Side-chain changes in a minibinder against a bacterial phosphatase domain

The target is a bacterial tyrosine specific protein phosphatases domain-containing protein.

Target sequence: MYRFAPASENETIVYGSARPEYNDEKVLQWIEFMQSQGIKRVCCLLTQKKLKKYSNLLDLYQKEFGLKKVCWAPIEDFNLIDSRLLIQNILPFLSEANRQNEKVLVHCSAGIGRTGQVLTAWLVYERGFTNQSAISTVMRIKRNPYEFIVTSAMKGQNPKTAIAQFNSILDDCRIFGENNR

Starting binder, the first baseline: GMEDFLEEYGEFQDLKSRVLRKPRRALRESSDRAERASLTERIDAVEALLRGKEGAFAEWYAALLAQ

Structure prediction before any mutation:
């Protein structure tokens, strides 16, 4: 349901998923589901354009989880994640959940590409994974952090170059994590 | 519902139609072995990713039909 799963088989804090349907009753069912799984915090990767399809998704998240328990970090579909957004916004939010031993859910639309990138970065940042082992791990759970290759190809970029850029971002995450431990 | 699915699936089909146009044209026009190999690798990688995303839309459609 929702592609709801932890970042890795042994991960106890950071989870990923798809979004709820664009329907108020389904959004309430989604929030109840997250609460039933012990989720205390939500990181939403949807763009403002997609959020406008809901009546009040972020407001409901804030109401039900708490104002400081919600992070909105929009990433365009099929895009490589911005390293500044990741390091300055997303990872600190996930790190605080981890310090408090509170489960946090990261979602995009399908729970595959953008969610896959964030979960990969988390494993490298906090769980000591190598880049390749983190990527392989999220792919075993049916995510695909490589979806950004689509937009890179539209710009004429070779997949190997796009993958190197993603690996550089992951290297920065590892260094950031090491410096904060 | 179904209206949202059709809108988002339409956006995805528009993306599919645009993303490989230039590399496929370049491949048709190229006689350089290294260039053709690079273009083929790019096209194959993108096609695989698009097939995966198509699967996600198929799952959404199936969920709508089960309602």
């Amino acid at each position: 349901m929702y592609r709801f799963a932890p970042a890795s088989e042994n991960e106890t804090i950071v989870y990923g998923s798809a979004r709820p349907e664009y329907n108020d009753e389904k959004v309430l069912q989604w929030i109840e589901f997250m609460q039933s799984q012990g989720i205390k915090r939500v990181c939403c990767l949807l763009t403002q354009k997609k959020l406008k399809k809901y009546s009040n998704l972020l407001d409901l998240y804030q109401k039900e989880f708490g104002l400081k328990k919600v992070c909105w970090a929009p990433i365009e579909d099929f895009n490589l994640i911005d390293s500044r957004l990741l390091i300055q916004n997303i990872l600190p939010f996930l790190s605080e959940a981890n310090r408090q031993n509170e489960k946090v859910l990261v979602h995009c639309s399908a729970g595959i590409g953008r969610t896959g990138q964030v979960l990969t970065a988390w494993l490298v940042y906090e769980r000591g994974f190598t880049n390749q082992s983190a990527i392989s791990t999220v792919m075993r759970i049916k995510r695909n952090p490589y979806e950004f290759i689509v937009t890179s190809a539209m710009k004429g970029q070779n997949p190997k170059t796009a993958i190197a850029q993603f690996n550089s971002i992951l290297d920065d995450c590892r260094i950031f994590g090491e410096n904060n431990r | 519902g179904m209206e949202d699915f059709l809108e988002e699936y339409g956006e995805f089909q528009d993306l599919k139609s645009r993303v490989l146009r230039k590399p496929r044209r370049a491949l048709r026009e190229s006689s350089d072995r290294a260039e053709r190999a690079s273009l083929t690798e790019r096209i194959d990688a993108v096609e695989a990713l698009l097939r995966g995303k198509e699967g996600a839309f198929a799952e959404w459609y199936a969920a709508l039909l089960a309602q």

Every structure and every effect on binding described here is predicted by computation, not measured.

The first mutant, D4A, is predicted to impair binding severely. In the baseline, D4 on the binder's first helix lies against target Y22 and forms a salt bridge with target K53. Alanine has neither the charge nor the reach for these contacts, which may be why the mutant cannot be placed reliably on the target.

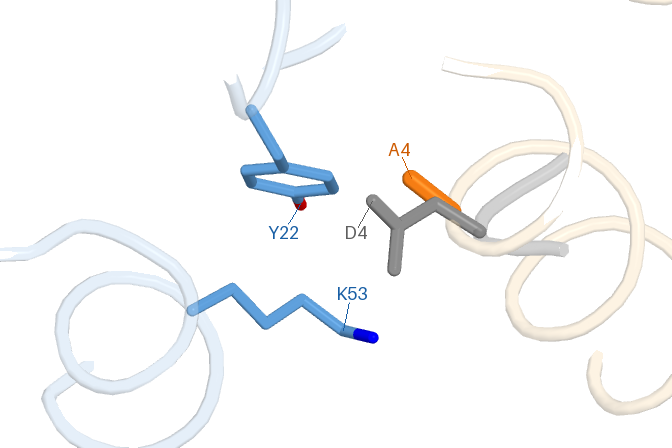
D4A overlaid on the baseline pose near target Y22 and K53, with the old side chain gray, the new one orange and target residues blue. Each close-up shows one of several predicted models, with close polar atoms joined by dashes; only those that persist from model to model count as bonds in the text.

D4K, at the same position, also ranks far worse. Again no dependable pose emerges. Lysine puts a positive charge where the baseline pairs with target K53, and together the two mutants suggest that the acid matters here. D4 stays.

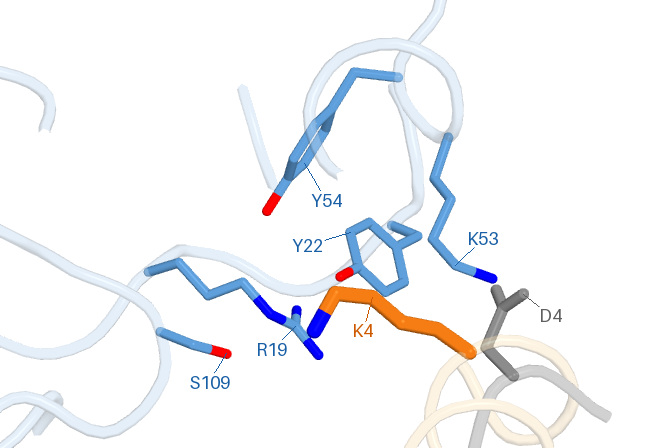
D4K overlaid on the baseline pose, with target R19, Y22 and K53.

With L49R, on the second helix, predicted binding is weaker. Leucine rests on target Y146, E147, I149 and V150, while arginine keeps the first three and loses V150. Poorer coverage of this largely nonpolar patch is a plausible cause.

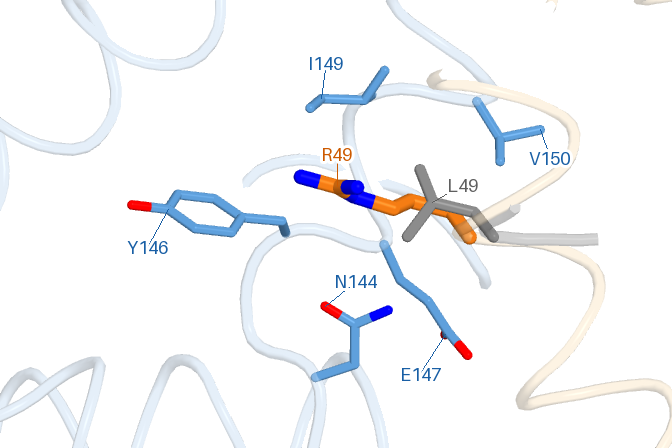
L49R among target Y146, E147, I149 and V150.

E7Q, on the first helix, leaves predicted binding about the same. The salt bridge to target K53 fades to a glancing contact, while binder D4 gains a bridge to target R19. The charge at position 7 therefore seems dispensable, but removing it offers no advantage, and E7 is kept.

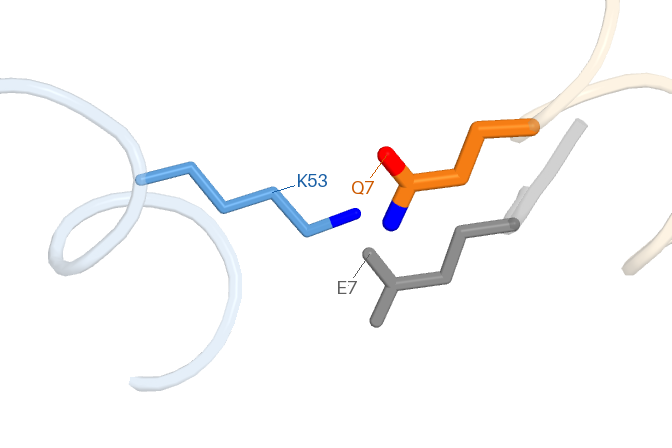
E7Q beside target K53.

K53R, on the binder's second helix, is predicted to improve binding greatly. Arginine preserves the lysine's salt bridges to target D77 and E147 and its packing against F78, and it also reaches target A110. Its broad, flat guanidinium group probably fills this site better while serving both acids. Elsewhere, binder R18 and V19 gain contacts with target M154 and A153, respectively. This mutant becomes the baseline.

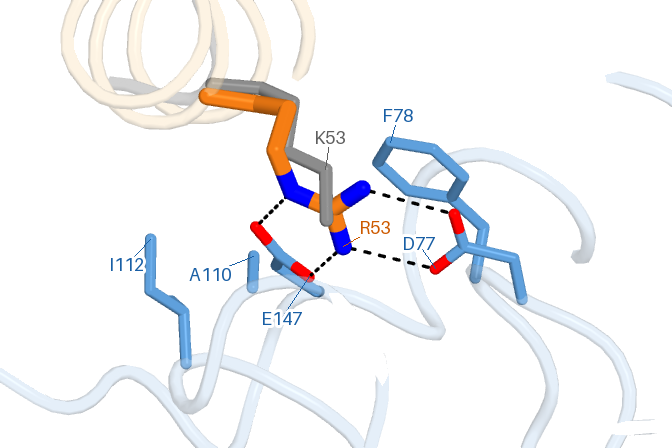
Binder K53R with target D77, F78, A110 and E147.

E8W+W60N, with one mutation on each helix, ranks far worse. Binder E8 forms salt bridges with target R19 and K50 and a hydrogen bond with Y22, whereas W8 finds no lasting partner. Binder W60 lies against target R19 and Y22 and hydrogen-bonds to E21, whereas N60 only grazes target R3. Both mutations strip contacts from the same region, so neither can be blamed alone.

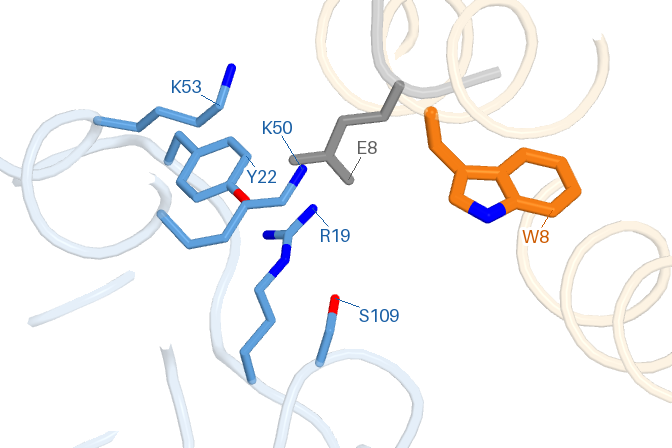
E8W with target R19, Y22, K50 and K53.

For E8W+L49M, predicted binding is essentially unchanged. This time, with binder W60 present, W8 settles against target R19, S109 and A110, and methionine covers the same four target residues as L49. New packing may offset the lost salt bridges, although the pair hides each mutation's separate effect. Neither is carried forward.

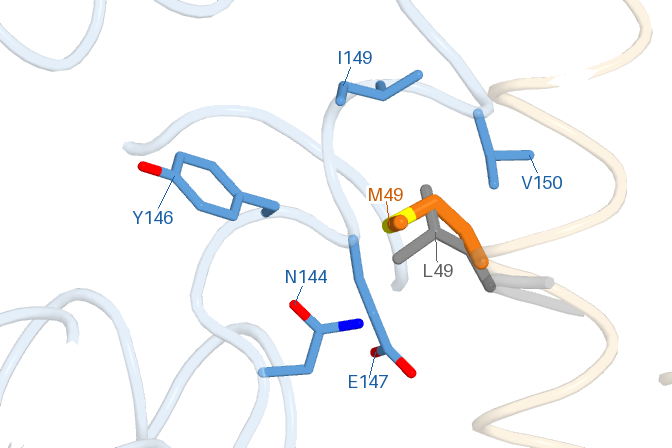
L49M against target Y146, E147, I149 and V150.

S38D, on the second helix, ranks level with the baseline. Serine has no persistent contact with the target, and aspartate merely brushes target N158. The position appears too peripheral for this change to matter, and serine remains.

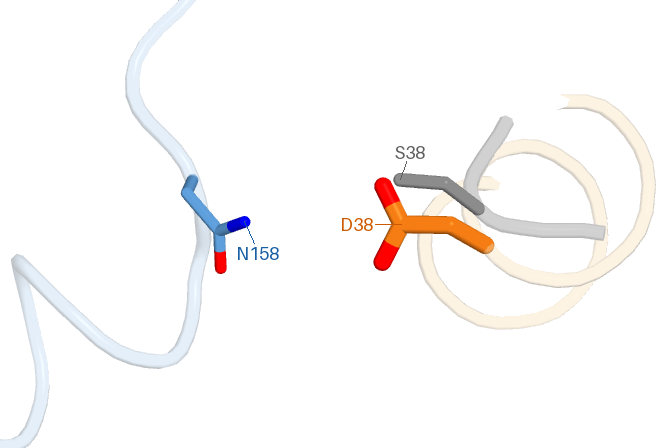
S38D near target N158.

R42V, a turn further along, makes no appreciable difference to predicted binding. Valine touches target P159 just as arginine does, suggesting that this contact needs no charge. Some first-helix packing against target V150, A153 and M154 disappears without evident cost. The baseline keeps R42.

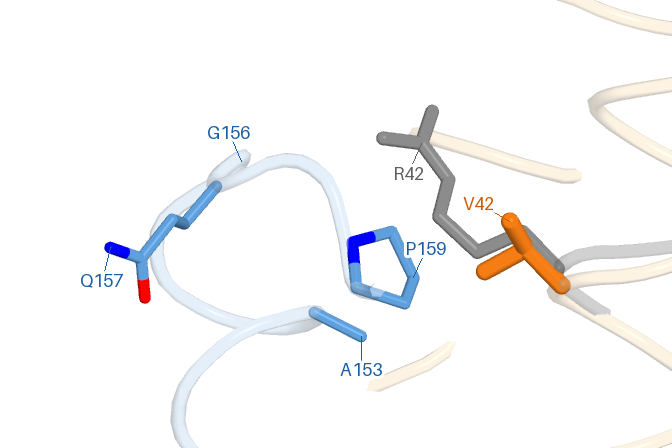
R42V with target A153, G156, Q157 and P159.

The second-helix pair L49D+A56W also ranks about the same. Aspartate gives up target Y146 and I149, retains E147 and V150, and hydrogen-bonds to N144. At binder position 56, where alanine hardly reaches the target, tryptophan lies against target R19, S109 and A110. A gain at one site may balance a loss at the other, but neither is tested alone and neither is kept.

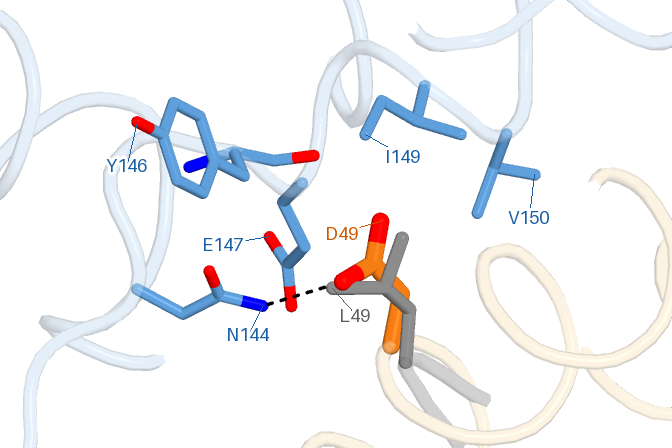
L49D with target N144, Y146, E147, I149 and V150.

Predicted binding is far weaker for L49Y+L64Y. No trustworthy pose is obtained, so there are no new contacts to inspect. Tyrosine may be too bulky for the patch under binder L49, but the change at L64, which skims target E21 from the end of the second helix, could also contribute.

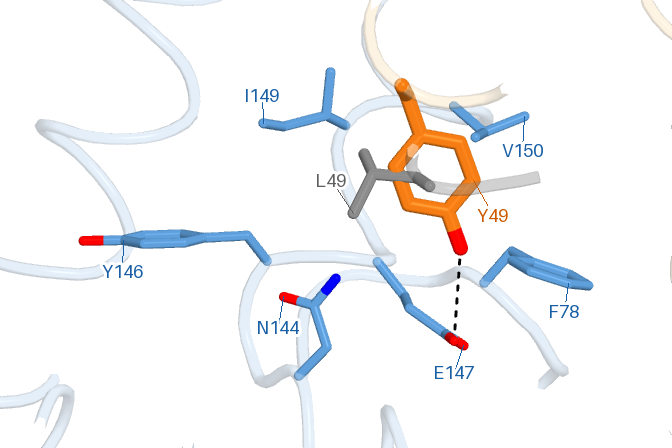
L49Y overlaid on the baseline pose, with target F78, Y146, E147, I149 and V150.

L15F+P23L, both on the first helix, is predicted to improve binding. Binder L15 contacts target F78, V150 and M154. Phenylalanine keeps the first two, and L23 picks up M154 from a position where proline made no stable contact. An aromatic ring may suit target F78, and replacing proline may steady the helix, but the credit belongs to the pair. Binder D4 also switches its salt bridge from target K53 to R19. Both mutations join K53R in the baseline.

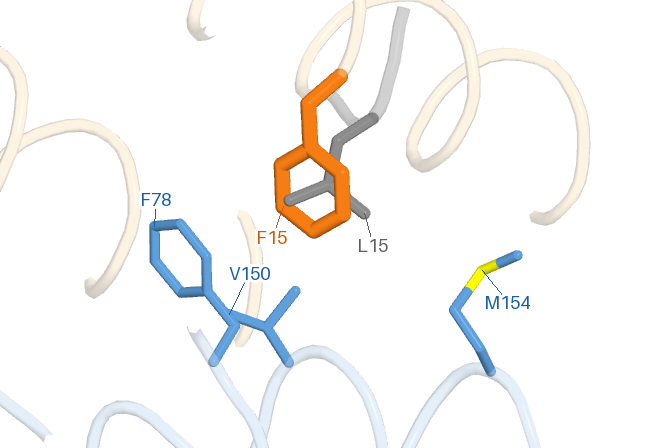
L15F with target F78, V150 and M154.

L49K+E59Q ranks worse than this new baseline. Lysine retains the leucine's contacts with target Y146, I149 and V150, while glutamine, later in the second helix, loses the salt bridge to target R3. The cost could come from placing a charge on a nonpolar surface, from the missing bridge, or from both.

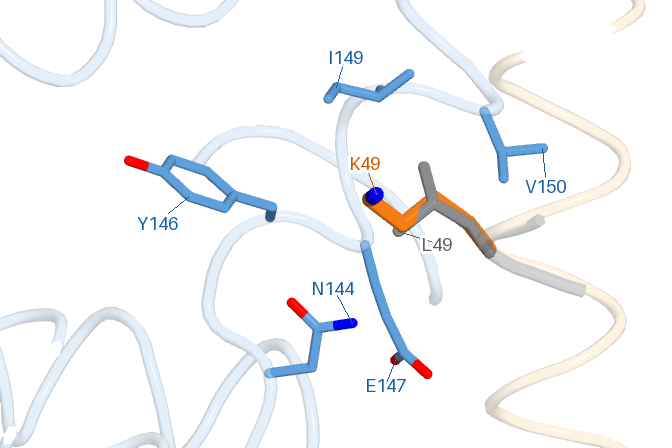
L49K against target Y146, I149 and V150.

V19M, on the first helix, is predicted to impair binding sharply. Methionine touches the same target residues as valine, V150 and M154, but the binder shifts, and its D4 and E7 lose their salt bridges to target R19 and K53. The longer side chain may not fit without displacing the helix.

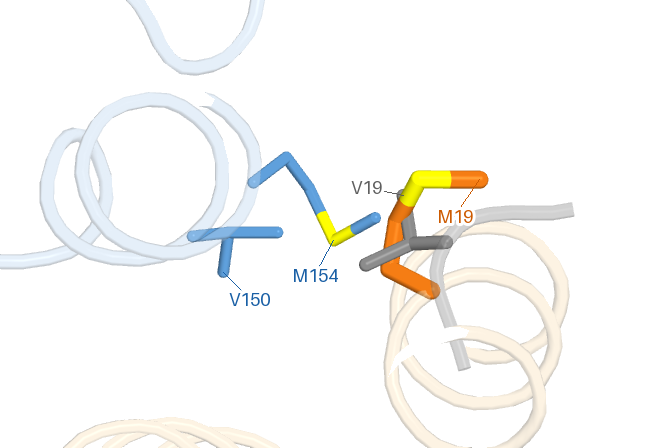
V19M beside target V150 and M154.

With E8M+A45L, predicted binding is weaker. In this baseline, E8 pairs with target R19, K50 and K53 and hydrogen-bonds to Y22, while methionine keeps only packing against R19. On the second helix, leucine makes fuller contact with target I149 and P159 than alanine does, but binder R42 loses its hydrogen bond to the backbone of target A153. The added packing apparently fails to repay the polar losses.

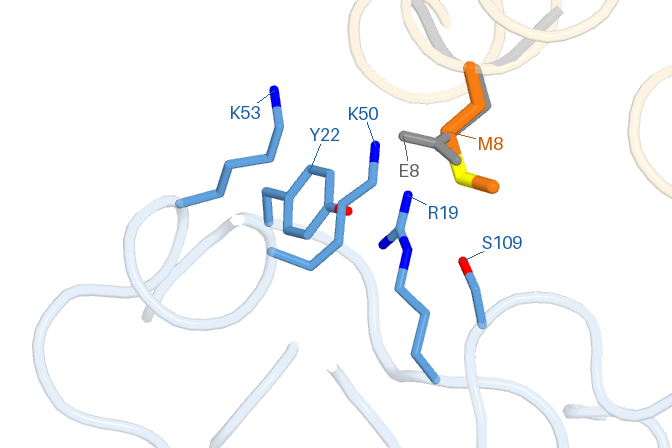
E8M with target R19, Y22, K50 and K53.

E41L, on the second helix, ranks far worse. Both side chains rest on target P159, so the local contacts do not explain the result. The binder does move, and its distant N-terminal end loses a hydrogen bond to target E21 and salt bridges to target R19 and K53.

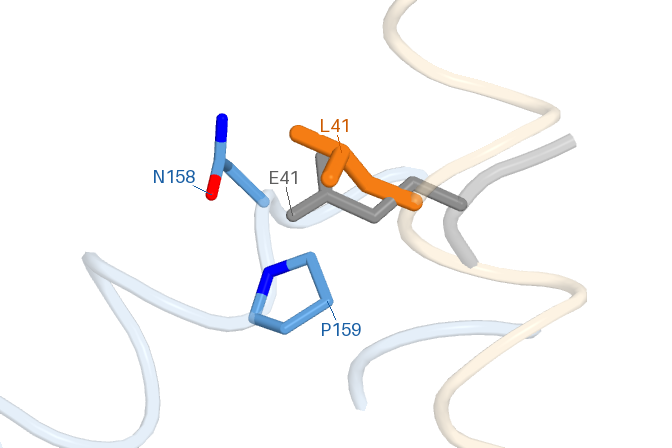
E41L near target N158 and P159.

Predicted binding is much weaker with E8D. Aspartate keeps the salt bridge to target R19 but loses the glutamate's contacts with Y22, K50 and K53. The pose changes, and binder E7 and E11 lose their salt bridges too. Since the charge is unchanged, the likely problem is reach: aspartate is one methylene shorter.

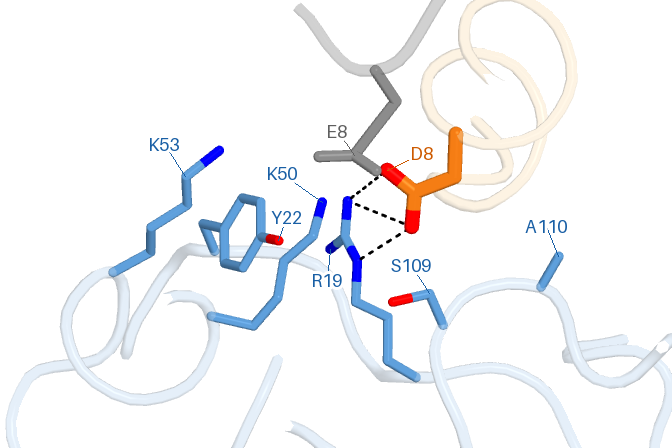
E8D with target R19, Y22, K50 and K53.

The best design of the series is K53R+L15F+P23L, which ranks far better than the start and has a confidently predicted interface.

Final sequence: GMEDFLEEYGEFQDFKSRVLRKLRRALRESSDRAERASLTERIDAVEALLRGREGAFAEWYAALLAQ

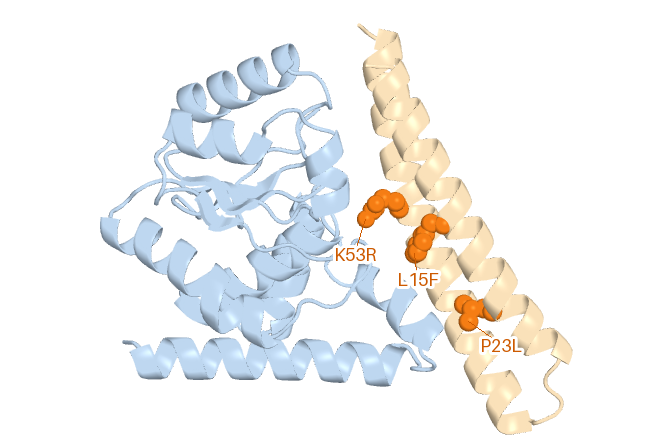
The final complex, with the target pale blue, the binder pale orange and the side chains of L15F, P23L and K53R as orange spheres.

The predictions favor a binder that combines nonpolar packing with well-placed charges. The clearest preference is for arginine at binder position 53, where it pairs with target D77 and E147 and lies against F78 and A110. Binder F12, F15, V19, L23, V46, L49 and L50 cover the nonpolar surface formed by target F78, Y146, I149, V150 and M154. Within that group, F15 and L23 are favored as a pair, position 19 does better with compact valine than with methionine, and no mutant at position 49 outranks leucine.

The target's basic patch of R19, K50 and K53 is met by acids at binder positions 4, 7, 8 and 11. Aspartate is favored at 4 and glutamate at 8, although tryptophan at 8 is tolerated alongside L49M. Binder positions 7, 38 and 42 each accept the one substitution tried.

The predictions argue against removing or reversing the charge of binder D4, shortening E8, replacing E41 with leucine or putting arginine at 49. On the less direct evidence of paired mutations, they also favor keeping binder E59 and W60 and avoiding methionine at 8 and lysine or tyrosine at 49.